Designing a minibinder for dynein axonemal light chain 1

The starting design is a 66-residue minibinder with four helices, and it has no confidently predicted position on its target, dynein axonemal light chain 1. All structures and binding effects described here come from prediction, not measurement.

Target sequence: MAKATTIKEALARWEEKTGQRPSEAKEIKLYAQIPPIEKMDASLSMLANCEKLSLSTNCIEKIANLNGLKNLRILSLGRNNIKNLNGLEAVGDTLEELWISYNFIEKLKGIHIMKKLKILYMSNNLVKDWAEFVKLAELPCLEDLVFVGNPLEEKHSAENNWIEEATKRVPKLKKLDGTPVIKGDEEEDN

Starting binder: DLDERLLEAGKKLLEKGDVSKVNTVFVVVARLAKDPEKVLKKLIKYFEKRKPKHAKYLKRSIKDVS

Modelled complex:
Amino acid sequence: MAKATTIKEALARWEEKTGQRPSEAKEIKLYAQIPPIEKMDASLSMLANCEKLSLSTNCIEKIANLNGLKNLRILSLGRNNIKNLNGLEAVGDTLEELWISYNFIEKLKGIHIMKKLKILYMSNNLVKDWAEFVKLAELPCLEDLVFVGNPLEEKHSAENNWIEEATKRVPKLKKLDGTPVIKGDEEEDN
Amino acid sequence: DLDERLLEAGKKLLEKGDVSKVNTVFVVVARLAKDPEKVLKKLIKYFEKRKPKHAKYLKRSIKDVS
């Protein structure tokens, strides 16, 4: 079978295709490599100016080597094999959008370090407990969440209370699963 | 061209398939198309009225190639 594409190889292909130097680029798209990338290796450290990085649709298992991306605002890791959020701390002070749908995340340990995260798309992961979901309330800037397709959401959507129960626990949300959250003066009297 | 063939194949598969096929179409387009975002936007537009659920699932994925 074909050997996995390395980050170095993907960057070389990207540079040839776009004519841009990776170390100077603000937006770098390394999604859907053939063969897929399996490791976020140290070659990522050269991306000091990168503000938007896509590694979606690969076979990455561990988030790693982001410490050199000191300007990163948008990270796309959708459709990989990621099981936890370890490694994101390296960009916790700058990251504003995280697209990590279609992974295998069960636990949100460490999410609180994302000081600027406004948008979190994590549909179709494996989060099943309210005890994990409430950790999202620790995100000071979170406004837009896509969570549809997690076991927790599926259970409560089947009970017709997903939106109500989710927004009670993370009250700062302005959008959930693509739908604006209505917060007017219509508070319950009970 | 390749993108047009992928678009037409995606239309055919999703017209006959349920939403489980949306991910298959997305992955193939993301890996093979010259301009994956353009192909996906055309698929979304094609299905908005025909199969709204398929279009919704495609929209949830398009940021991965944007």

Each variant mutates the binder and is compared with the baseline, the best design up to that point.

What happens with P36F and S66R? Predicted binding is weaker. An aromatic ring replaces proline in helix 3, and the final residue gains a long, positive side chain. Neither design docks reliably, so no contact explains the drop.

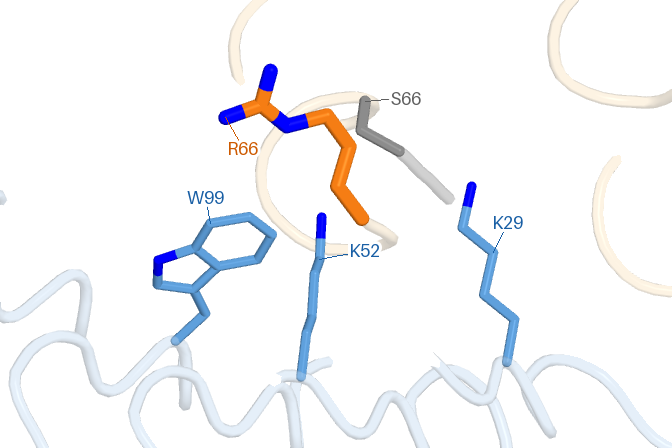
S66R near target K29, K52 and W99, with the old side chain gray, the new one orange and target residues blue. Throughout, dashed lines are the polar contacts of just the one model drawn; the text counts only contacts that most of the models share.

How do K34M and D64V fare? The calculation disfavors them. Charged residues in a loop and in helix 4 become hydrophobic, and the binder's placement stays uncertain.

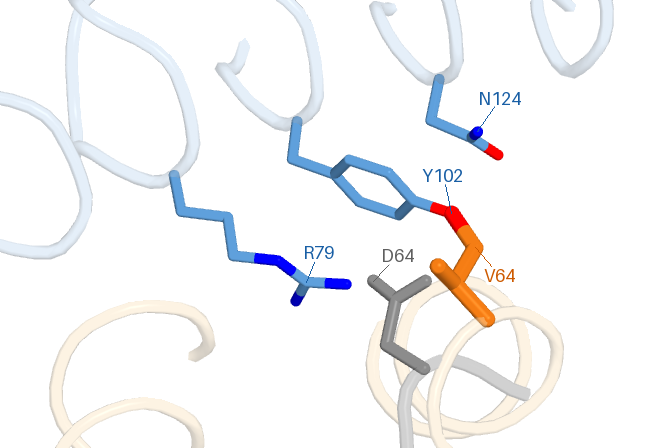
D64V with target R79, Y102 and N124, the old binder overlaid on the new pose.

What about L13A and V27D? The pair is predicted to be neutral. It trims a leucine in helix 1 and puts an acid in helix 2, still without a dependable pose. The starting design stays as the baseline.

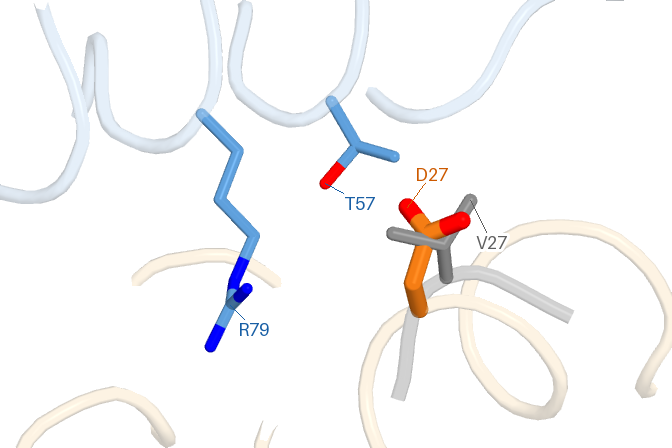
V27D beside target T57 and R79.

Do A30V and D64Q make a difference? Predicted affinity decreases. Helix 2 gains a branched side chain and helix 4 loses a negative charge, but the interface is too uncertain to show why this matters.

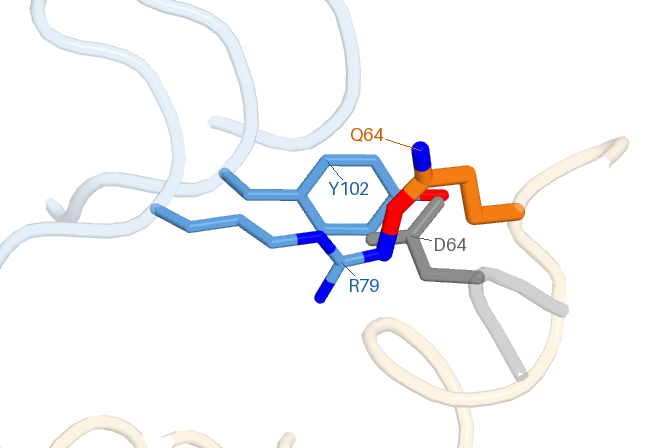
D64Q with target R79 and Y102, the old binder overlaid on the new pose.

How does V27D do alongside R31F? This variant is inferior by the score. Helix 2 gains an acid and trades arginine for an aromatic ring, with no settled pose. V27D also appears in the neutral pair, which hints that its partner matters.

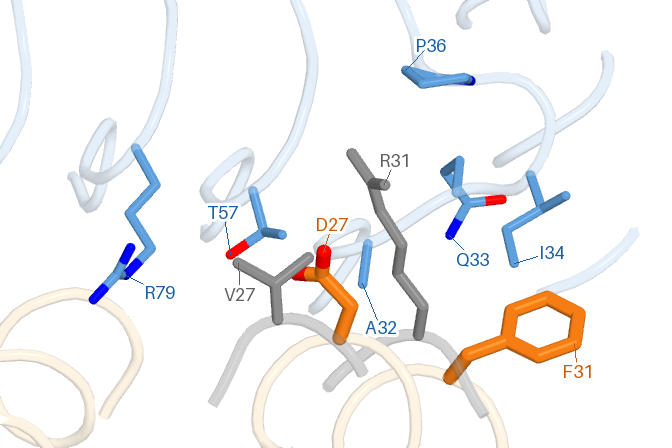
R31F and V27D with target A32, Q33, I34, P36, T57 and R79.

What comes of pairing A30V with I62A? The combination is predicted to be deleterious. It adds nonpolar bulk to helix 2 and removes some from helix 4, leaving the docking unresolved.

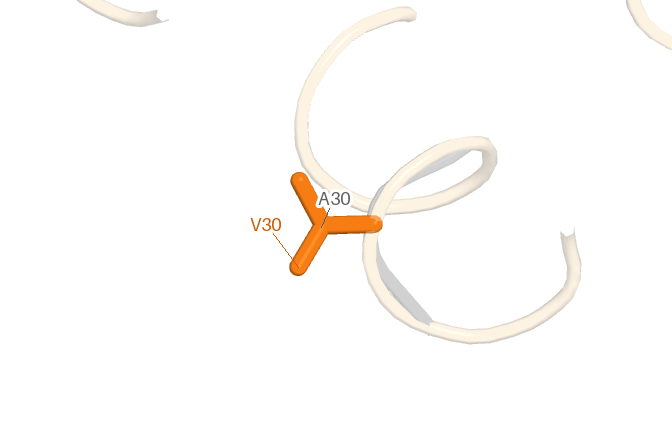
A30V, with the old binder overlaid on the new pose and no target residue near enough to draw.

What is the effect of N23W and K63L? Predicted binding weakens. Polar side chains in helices 2 and 4 turn hydrophobic, yet no trustworthy interface forms.

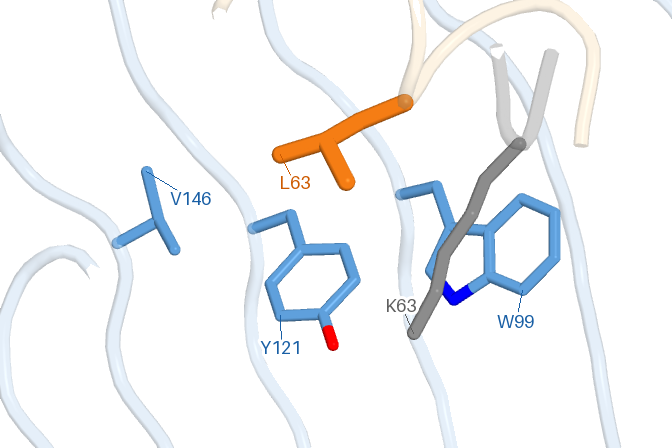
K63L near target W99, Y121 and V146.

How do F26L and A30Q compare? They are disfavored by the calculation. Helix 2 loses an aromatic ring and gains a polar amide, and again there are no reliable contacts to interpret.

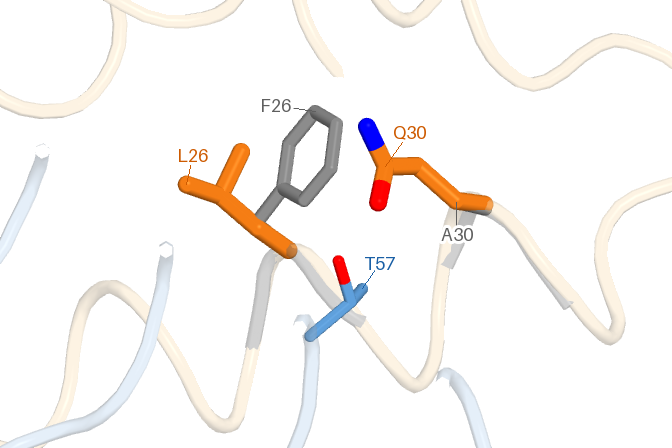
F26L and A30Q with target T57, the old binder overlaid on the new pose.

Where do V27F and D64E leave the design? It is inferior by the score. Neither the larger hydrophobe in helix 2 nor the longer acid in helix 4 gives it a definite position, and the baseline is still the starting design.

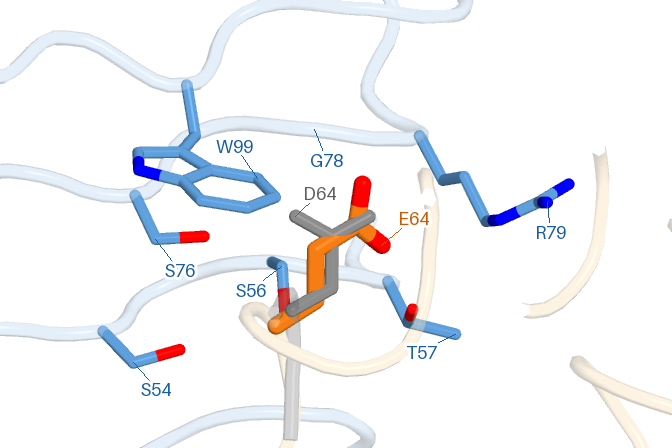
D64E among target S54, S56, T57, S76, G78, R79 and W99.

What do R60L and S61T do? Predicted affinity increases greatly. The binder now has a defined pose, in which L60 of helix 4 rests against V146 on a target strand, while neighboring T61 only grazes target R79. Leucine plausibly suits a valine surface better than charged arginine does, although the two mutations are not tested separately. Both carry forward into the new baseline.

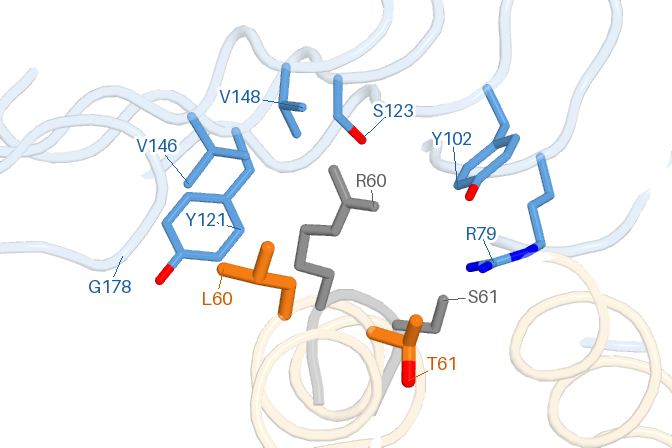
R60L and S61T with target R79, Y102, Y121, S123, V146, V148 and G178.

What follows from F26H and L60W? The calculation favors this variant. In helix 2, binder F26 lay against target R79, whereas H26 merely brushes target T57. In helix 4, L60 reached only target V146, but W60 spreads across Y121, V146, V148 and D177. Binder Y57 also comes to rest on target V148. The broad tryptophan ring probably covers this largely nonpolar patch more fully, though a contribution from H26 cannot be excluded. This variant becomes the baseline.

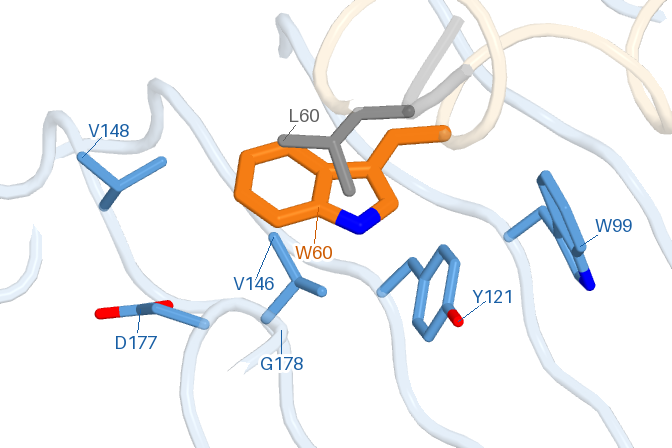
L60W with target W99, Y121, V146, V148, D177 and G178.

How does the design respond to W60E and S66A? Predicted binding is much weaker. E60 still touches target Y121 and V146 but loses V148 and D177. At the binder's tail, alanine skims target K29 and K52 just as serine did, and binder H26 gains a hydrogen bond to target R79. Position 60 is the likelier cause: glutamate covers less surface and brings a negative charge to a hydrophobic patch bordered by acidic D177. The baseline keeps its tryptophan.

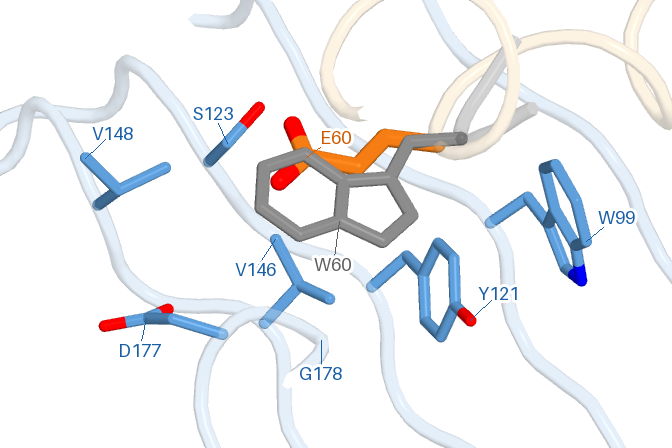
W60E with target W99, Y121, S123, V146, V148, D177 and G178.

What changes with N23H and K63Y? Predicted affinity stays about the same. In helix 2, H23 retains asparagine's packing on target Y102 and adds packing and a hydrogen bond with target R79. In helix 4, Y63 keeps lysine's contact with target W99 and reaches Y121, but gives up the salt bridge to target E97. Gains and losses may cancel, and neither mutation is kept.

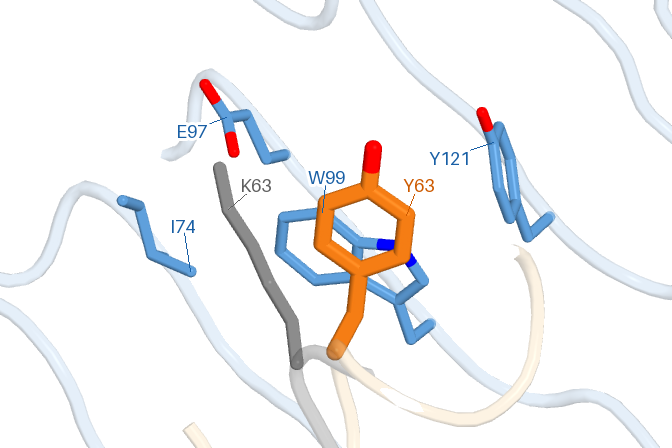
K63Y with target I74, E97, W99 and Y121.

How are V27E and S66E judged? They are predicted to be neutral. Binder V27 only skirted target T57 and R79, while E27 packs against R79. Binder H26 forms a hydrogen bond to that arginine, and binder D64 also leans on it. E66, like serine, is at the fringe of target K29 and K52. Neither glutamate forms a salt bridge with these positive neighbors, which may be why the baseline stands.

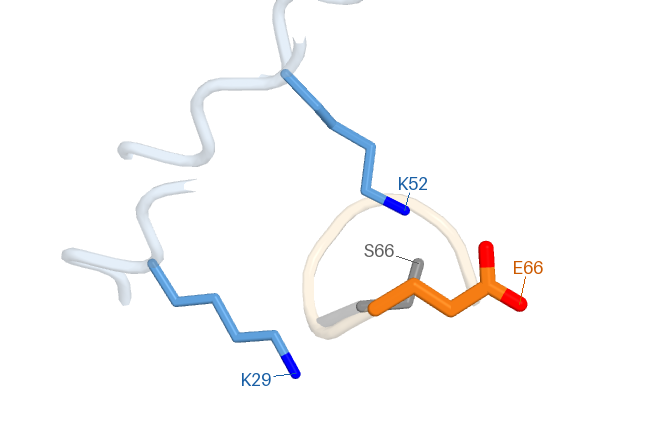
S66E beside target K29 and K52.

What results from I62W and S66G? The variant is far inferior by the score. Binder I62 in helix 4 lightly touched target W99, and S66 lightly touched target K29 and K52. Neither replacement holds a lasting contact, and the binder shifts on the target, although its H26 gains a hydrogen bond to target R79. The bulky tryptophan may disturb how helix 4 sits, or glycine may loosen the tail. The mutations are discarded.

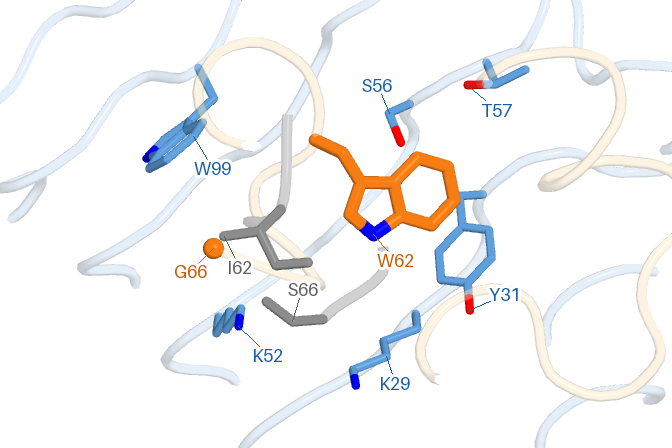
I62W and S66G with target K29, Y31, K52, S56, T57 and W99.

What happens with P36L and K56H? Predicted affinity decreases sharply. Leucine in helix 3 lies on target Y31, as proline did. In helix 4, K56 formed a hydrogen bond to the backbone of target D177, whereas H56 has no persistent contact. The shorter histidine probably cannot reach that loop, though losing proline's rigidity at the start of helix 3 could also matter. Neither mutation is kept.

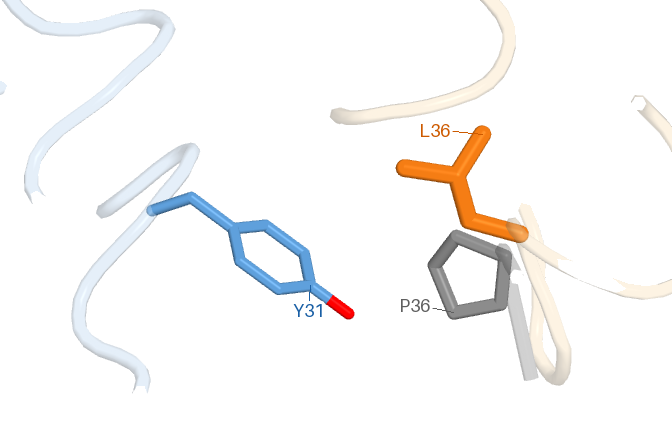
P36L beside target Y31.

The best design overall carries F26H, R60W and S61T. It is far superior to the start by the score, and its predicted interface is confident.

Final binder: DLDERLLEAGKKLLEKGDVSKVNTVHVVVARLAKDPEKVLKKLIKYFEKRKPKHAKYLKWTIKDVS

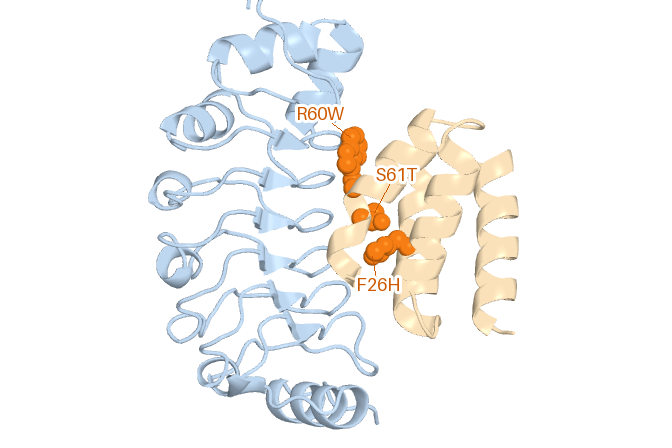
The final complex, with the target pale blue, the binder pale orange and side chains that differ from the start as orange spheres.

For this target, the predictions favor an interface carried mainly by helix 4. Binder position 60 does best with a large hydrophobic ring over target Y121, V146, V148 and D177, with binder Y57 alongside on V148. Long, positive side chains appear to suit binder positions 56 and 63: K56 reaches the backbone of target D177, and K63 pairs with target E97 while lying on W99, although a variant with tyrosine at 63 fares about equally.

Binder D64 hydrogen bonds to target S76 and, through its backbone, to target S54 and S56. Binder P36 and V65 offer compact nonpolar surfaces to target Y31, binder E37 forms a salt bridge with target K29, and binder N23 rests on target Y102. These contacts describe the final model, and their individual value is untested.

The predictions argue against charge at binder position 60, a shorter side chain at 56, and bulk at 62 combined with glycine at 66, though each lesson comes from paired mutations. Extra contacts with target R79 bring no evident predicted gain, so the calculations favor covering the hydrophobic patch while preserving the polar contacts around it.